A phenylalanine sits in a loop of our target, a Knr4/Smi1-like domain-containing protein, and a 68-residue minibinder gathers its nonpolar side chains around that ring.

Target sequence: MVAVMNEAFGPAERFRPVKAESWREIEEWAGLELPHDYKQFVDGYGDAVVFRHLCIAHPEGSEPLLKVMQEERQIFLAHVEGVFDKAPGESSGLGRFLPWAYHNFNGDLCLLVPPSADEPEWTVAVAFRQCPEVQIFPGGLVDFLRALTRREFPRGWPQVGFEWESVEGSPLI

Starting binder: GKVTLQNYKRFMKLIHKFDPFVQVEPLDNGDFKLYLIVNGKIIIIIVPKSGMTDKQLDELEKKLKEIQ

Folding the sequences together gives this model.
């Protein structure tokens, strides 16, 4: 898995592995374990801007991941309220989605979609800020980012090549 | 100035406060050209490849408020 990410994204020149207690805090709040490929990606490449417009949060960054998850999920749910109506008493499942990145310009939100009875694998969703639309992408987080390296961007995203830029001051003191 | 993810988040919130339907064009040098409509006027913002510092964001906010 690290070798796959290094092949797709280059070596993680800034290694800032997330402390176990930081992952534990997030997972306790979320009520579930985060997918392994996502945690490995953040450990190697997190707290960065990729493709010059996609901001990837890190649990211990200046915009901590837990804060991003909590704030952006609240905004996301309010934005899509009523669009995905269910029978009375039935949950849409959207309240379990976990924000992990956002588009710097258009404000589109990237979410991890937990497994469910209908979909046993973690997937990725993009919630569009300019309309109450959510698009689910096949595969996990690494698959989503690899598709972006092939210019398979969500609607309205700038067509740019892969670039990785760390935004923290001192990742490996 | 230093640019962190906090600056990128602040930028995103700032421009959407004035125009939630911002349009983006990538430039050859890696910068981005943004088009906003504020108070009926087309405002063009060039965003540096490296993002905006707190000082640059303060200046941008002041300019957008003057147009509003």
């Amino acid at each position: 898995m690290v070798a796959v990410m290094n092949e797709a994204f280059g070596p993680a020149e800034r290694f800032r592995p997330v402390k176990a207690e930081s992952w534990r805090e997030i997972e306790e709040w979320a009520g579930l374990e985060l997918p392994h490929d996502y945690k490995q990606f953040v450990d190697g490449y997190g707290d960065a801007v990729v493709f010059r417009h996609l901001c990837i949060a890190h649990p211990e960054g200046s915009e901590p991941l837990l804060k991003v998850m909590q704030e952006e999920r609240q905004i996301f749910l309010a934005h899509v309220e009523g669009v995905f109506d269910k029978a009375p008493g039935e949950s849409s499942g959207l309240g379990r989605f976990l924000p992990w990145a956002y588009h710097n310009f258009n404000g589109d939100l990237c979410l991890l979609v937990p497994p469910s009875a209908d979909e046993p694998e973690w997937t990725v969703a993009v919630a569009f800020r300019q309309c109450p639309e959510v698009q689910i992408f096949p595969g996990g987080l690494v698959d989503f980012l690899r598709a972006l390296t092939r210019r398979e961007f969500p609607r309205g995203w700038p067509q740019v090549g892969f670039e990785w830029e760390s935004v923290e001051g001192s990742p490996l003191i | 100035g230093k640019v962190t993810l906090q600056n990128y988040k602040r930028f995103m919130k700032l421009i959407h406060k004035f125009d939630p339907f911002v349009q983006v064009e990538p430039l050859d040098n890696g910068d981005f050209k943004l088009y906003l409509i504020v108070n009926g006027k087309i405002i063009i913002i060039i965003v540096p490849k490296s993002g905006m510092t707190d000082k640059q964001l303060d200046e941008l906010e002041k300019k957008l408020k003057e147009i509003q």

The ring is target Phe105, met by binder Phe11 from the first helix and Val24, Phe32, Leu34 and Val47 from the strands. The same helix also lies against target Cys55, Tyr102 and Glu72.

Every structure and binding effect here comes from computation, with nothing measured in a lab. Each round mutates the current lead, the best binder so far, beginning with the starting design.

Q: What do valine 3 to isoleucine, leucine 5 to lysine and histidine 16 to tyrosine do together?

A: Computed binding goes down sharply, and the variant has no reliable placement. Binder Val3, in a loop, only grazes the target. On the first helix, Leu5 rests on target Asp47, Cys55 and Val167, while His16 hydrogen-bonds to the backbone of target Phe105 and Asn106. Burying a charge at position 5 may be costly, but no single mutation can be blamed.

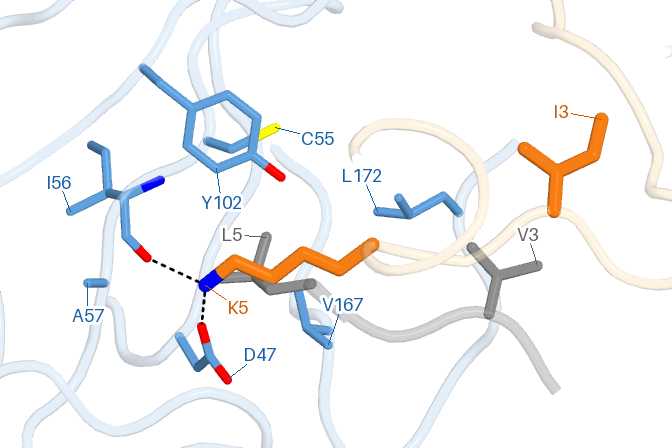
Leucine 5 to lysine and valine 3 to isoleucine near target Asp47, Cys55 and Val167, with old side chains gray, new ones orange and target residues blue. Throughout, dashed lines are the polar contacts of just the one model drawn; only those that persist from model to model count as bonds in the text.

Q: How does tyrosine 8 to methionine fare?

A: It is computed to be unfavorable. Both side chains reach from the first helix to target Val49, Cys55 and Asn104, so the contacts alone don't explain the drop. A flat, rigid ring may cover this patch better than a flexible chain.

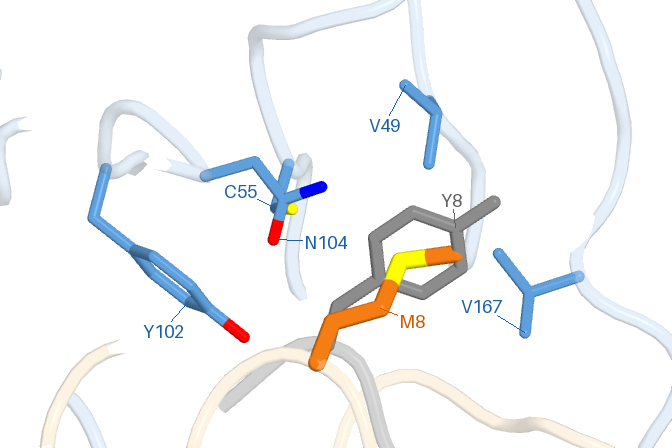
Tyrosine 8 to methionine, with target Val49, Cys55 and Asn104.

Q: What about glycine 30 to valine, in the second strand?

A: This is predicted to diminish binding greatly. Binder Gly30 just brushes target Arg52, yet with valine the complex becomes uncertain. Glycine allows tight spacing and backbone angles that valine resists, so the binder's own fold may suffer.

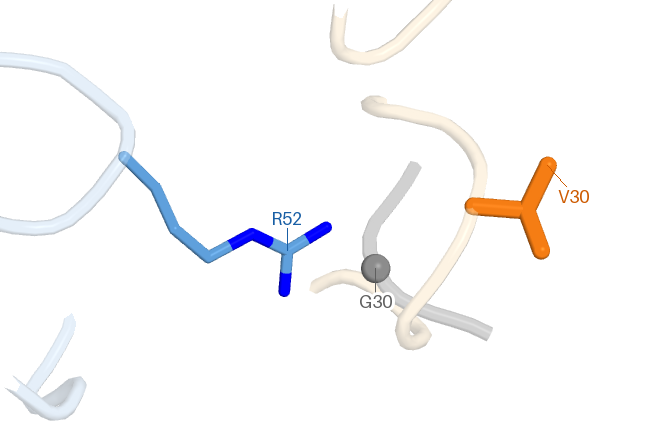
Glycine 30 to valine, beside target Arg52.

Q: And valine 22 to lysine, in the first strand?

A: Computed binding falls steeply, with no dependable bound arrangement. Binder Val22 hydrogen-bonds to target Gln130 through its backbone. Lysine could in principle do the same, so perhaps its length and charge disturb how the strand sits.

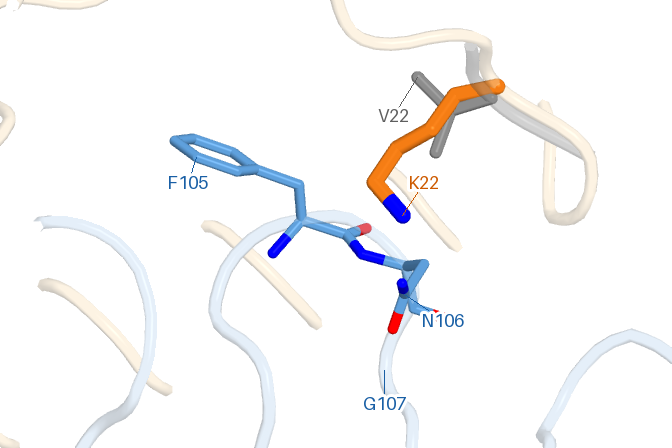
Valine 22 to lysine, overlaid on the earlier design's pose near target Phe105, Asn106 and Gly107.

Q: What happens with tyrosine 8 to isoleucine?

A: The mutation is computed to be strongly unfavorable. Tyrosine lies across target Val49, Cys55 and Asn104, whereas the isoleucine variant cannot be placed with confidence. Together with the methionine result, this suggests that being hydrophobic is not enough here, and that tyrosine's shape or hydroxyl matters.

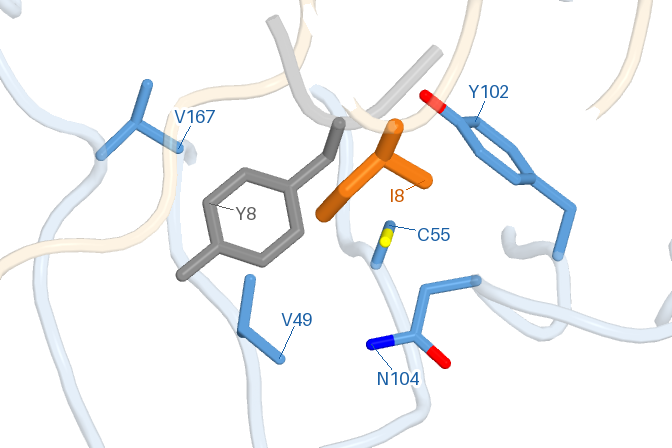
Tyrosine 8 to isoleucine, with target Val49, Cys55 and Asn104.

Q: How about leucine 5 to valine, isoleucine 15 to methionine and phenylalanine 32 to tryptophan?

A: Computed binding goes far down, and no convincing complex emerges. In the current lead, Leu5 meets target Cys55 and Val167, Ile15 on the same helix skims target Phe105, and Phe32 sits against target Arg52, Phe105, Pro158 and Val160. Valine may be too short or tryptophan too bulky, but this round cannot separate them.

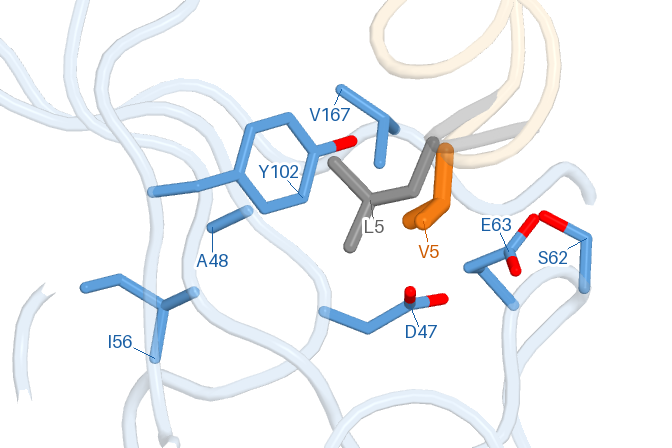
Leucine 5 to valine, overlaid on the earlier design's pose near target Asp47, Tyr102 and Val167.

Q: What does lysine 9 to tyrosine do on the first helix?

A: It is predicted to boost binding, and the variant becomes the current lead. Lysine's salt bridge to target Glu72 gives way to a ring that lies against Glu72 and hydrogen-bonds to both Glu71 and Glu72. Contacts with target Glu63 and Tyr102 remain. Binder Lys13 now forms salt bridges with target Glu71 and Glu72, so the design seems to gain packing while still answering the negative charge.

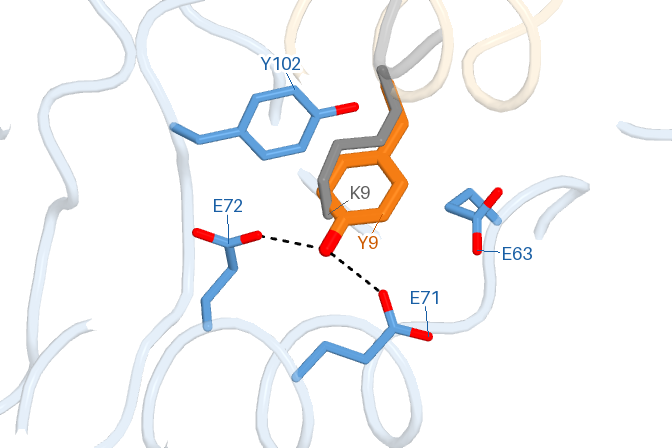
Lysine 9 to tyrosine, among target Glu63, Glu71, Glu72 and Tyr102.

Q: What follows from lysine 2 to methionine, glutamine 6 to serine and phenylalanine 32 to lysine?

A: Computed binding drops heavily, leaving the binder's position unresolved. In the current lead, loop residue Lys2 hardly reaches target Glu168, helical Gln6 contacts target Ser62, and Phe32 leans on target Arg52, Phe105 and Pro158. Trading that ring for a positive charge beside an arginine is a plausible cause, though untested alone.

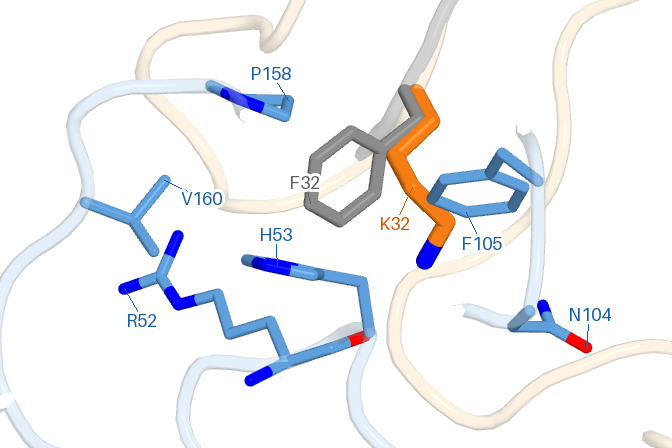
Phenylalanine 32 to lysine, overlaid on the earlier design's pose near target Arg52, Phe105 and Pro158.

Q: How does methionine 12 to lysine turn out?

A: Computed binding goes up, and Lys12 joins Tyr9 in the current lead. From the first helix, methionine touches target Tyr102, Asn104 and Gly107. Lysine keeps the Tyr102 contact and takes over the salt bridge to target Glu72 from binder Lys13. It probably suits this spot because its carbon stem can pack while its tip reaches the acid. Farther along, binder Asp19 gains a salt bridge to target Arg129.

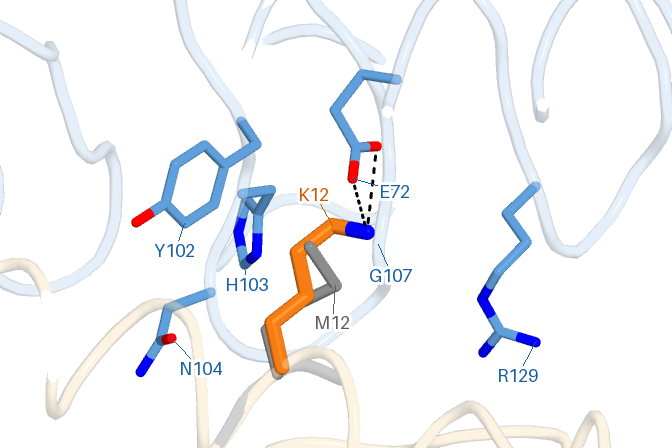
Methionine 12 to lysine, with target Glu72, Tyr102 and Gly107.

Q: What about phenylalanine 21 to tyrosine, in the first strand?

A: Predicted binding is essentially unchanged, so the current lead keeps Phe21. Either ring rests on target Gln130, and the added hydroxyl finds no new partner.

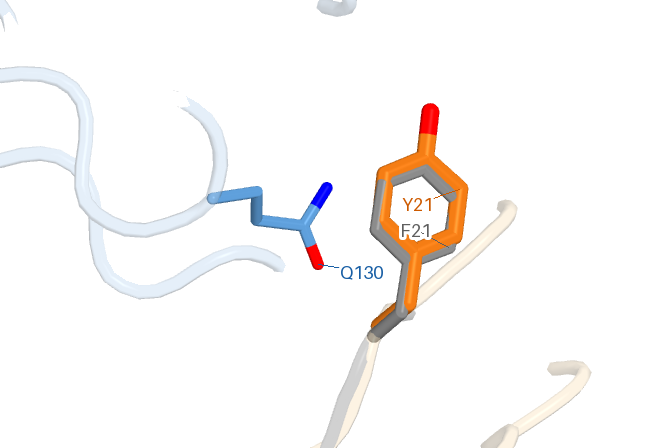
Phenylalanine 21 to tyrosine, beside target Gln130.

Q: What comes of leucine 5 to phenylalanine, phenylalanine 11 to tyrosine and phenylalanine 32 to tyrosine?

A: The set is computed to be highly unfavorable, with no trustworthy placement. Binder Leu5 fits against target Cys55 and Val167, while binder Phe11 and Phe32 both touch target Phe105. Enlarging them all at once may crowd the interface, though their separate effects are unknown.

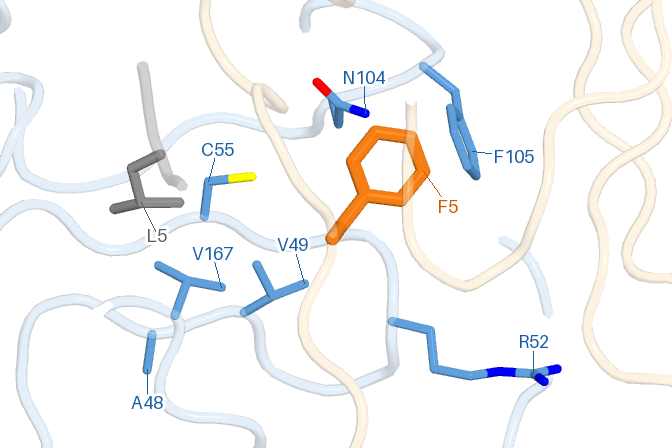
Leucine 5 to phenylalanine, overlaid on the earlier design's pose with target Val49, Cys55 and Val167.

Q: And leucine 5 to phenylalanine with tyrosine 9 to methionine and phenylalanine 32 to leucine?

A: These are predicted to diminish binding. Binder Phe5 extends leucine's contacts to target Ile56, Ala57, Glu63 and Tyr102, and Leu32 still meets target Arg52 and Phe105. However, Met9 lacks tyrosine's hydrogen bonds to target Glu71 and Glu72, and binder Lys13 loses its salt bridge. The polar losses may outweigh the added packing.

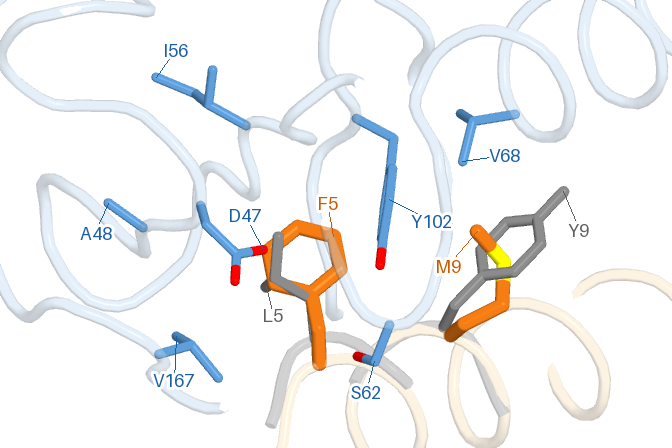
Leucine 5 to phenylalanine and tyrosine 9 to methionine, with target Asp47, Val68, Tyr102 and Val167.

Q: What does leucine 34 to arginine do in the second strand?

A: Computed binding plunges. Leucine presses on target Phe105, but arginine only grazes it and Asn104. Binder Phe11 and Ile15 also lose hold of that ring, suggesting that a charge here unsettles the surrounding nonpolar cluster.

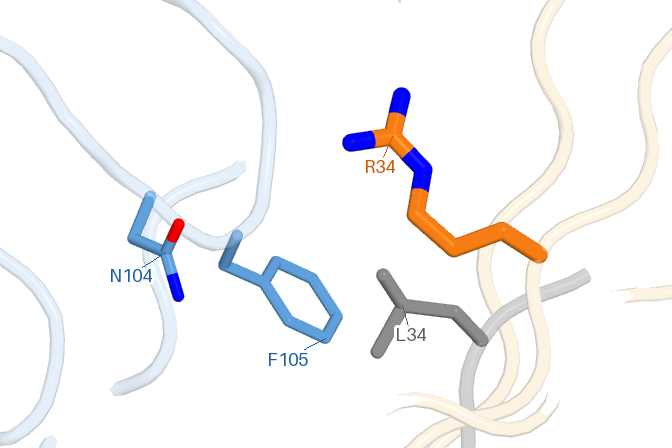
Leucine 34 to arginine, near target Asn104 and Phe105.

Q: How does threonine 4 to histidine fare, in the loop before the first helix?

A: It is computed to be unfavorable. Threonine hydrogen-bonds to target Ser62 and contacts Glu168, while histidine makes only glancing contact. The backbone bonds from binder Leu5 and Gln6 to target Ser62 also vanish, so the larger ring may nudge the start of the helix away.

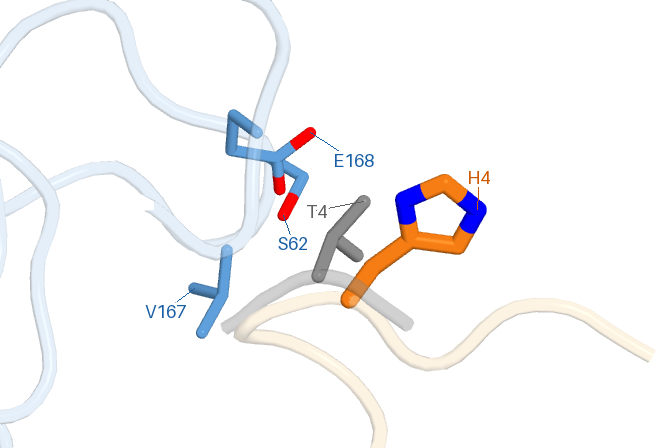
Threonine 4 to histidine, with target Ser62, Val167 and Glu168.

Q: What is the effect of phenylalanine 11 to alanine?

A: Computed binding goes down by a wide margin. The binder's ring lies against target Asn104 and Phe105, whereas alanine makes no lasting contact. Binder Asp19 and Pro20 also lose their bonds to target Arg129. Removing the ring probably leaves a gap in the middle of the interface.

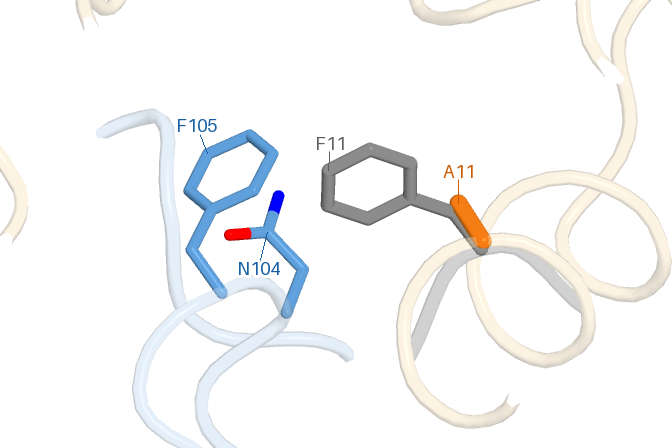
Phenylalanine 11 to alanine, near target Asn104 and Phe105.

Q: What about phenylalanine 11 to tyrosine, lysine 12 to glutamine and histidine 16 to phenylalanine?

A: Together they are predicted to diminish binding severely. Binder Tyr11 touches target Asn104 but no longer Phe105, neutral Gln12 gives up the salt bridge to target Glu72, and Phe16 cannot make histidine's hydrogen bond to the target Phe105 backbone. Any of these losses could contribute.

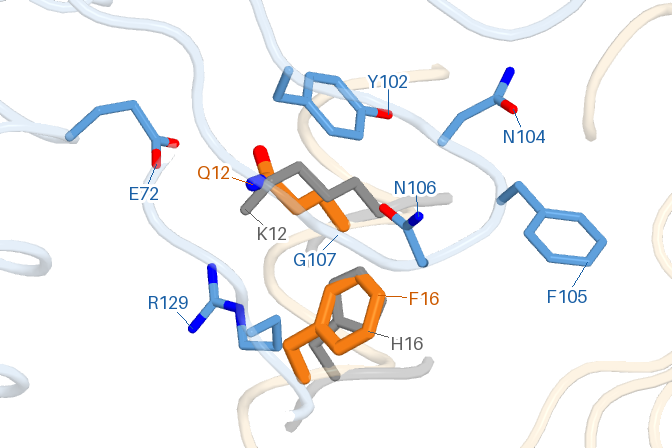
Histidine 16 to phenylalanine and lysine 12 to glutamine, with target Glu72, Tyr102, Phe105 and Arg129.

Q: How does valine 47 to leucine play out in the binder's third strand?

A: Computed binding holds about level, and the current lead stays. Both side chains contact target Phe105, so this position appears to accept a slightly larger nonpolar residue without benefiting.

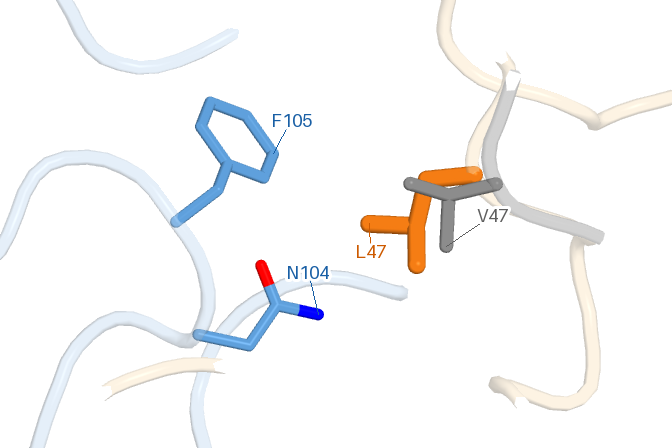
Valine 47 to leucine, near target Asn104 and Phe105.

Q: What do leucine 5 to methionine, phenylalanine 11 to tyrosine and proline 20 to valine do together?

A: They are computed to be favorable, and all enter the current lead. Binder Met5 preserves leucine's contacts with target Asp47, Cys55 and Val167, and Val20, in a loop, keeps the backbone bond to target Arg129. Binder Tyr11 stays against target Asn104 and Phe105 and adds a hydrogen bond to the Phe105 backbone. That bond may help, but Tyr11 also appears in two combinations that fare badly, so the credit belongs to the set.

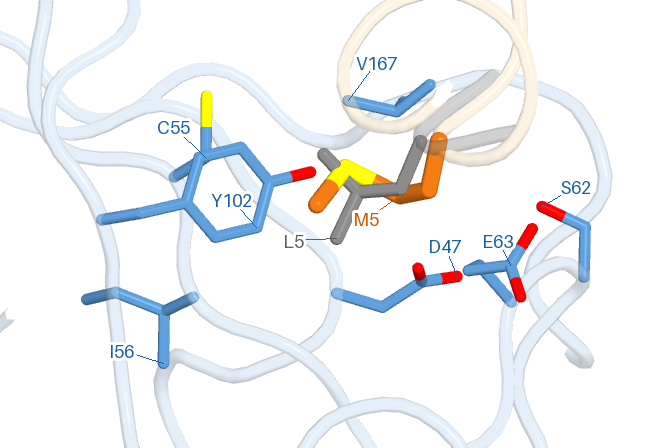
Leucine 5 to methionine, with target Asp47, Cys55, Ser62 and Val167.

That design is the best overall, with predicted binding far above the start and a confidently modelled interface. It carries Met5, Tyr9, Tyr11, Lys12 and Val20.

Final binder: GKVTMQNYYRYKKLIHKFDVFVQVEPLDNGDFKLYLIVNGKIIIIIVPKSGMTDKQLDELEKKLKEIQ

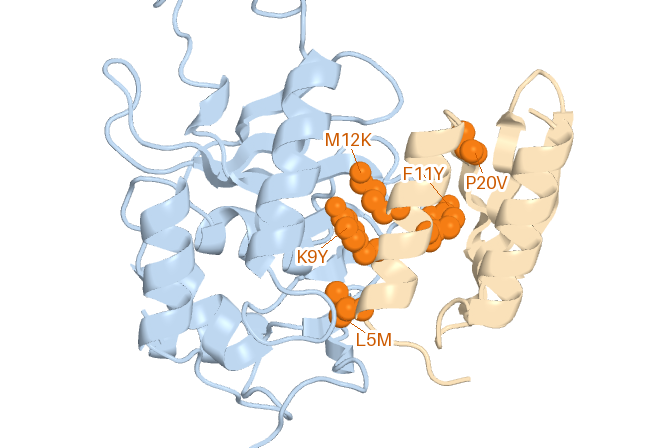
The whole final complex, with the target pale blue, the binder pale orange and side chains that differ from the start as orange spheres.

So what does this target want? The predictions favor a largely nonpolar cradle for target Phe105, with an aromatic ring at binder position 11 and hydrophobic side chains at 24, 32, 34 and 47. Near target Cys55, they favor tyrosine at binder position 8 and leucine or methionine at 5, although position 5 never changes alone. Facing target Glu71 and Glu72, they favor a hydrogen-bonding tyrosine at binder position 9 and lysine at 12, with Lys13 supplying a further salt bridge.

On the binder, the predictions argue against arginine at 34, lysine at 22, alanine at 11, aliphatic replacements at 8, and extra bulk at Gly30 or Thr4. Positive charge is expected to help where it meets the target's glutamates, and is best kept away from target Phe105.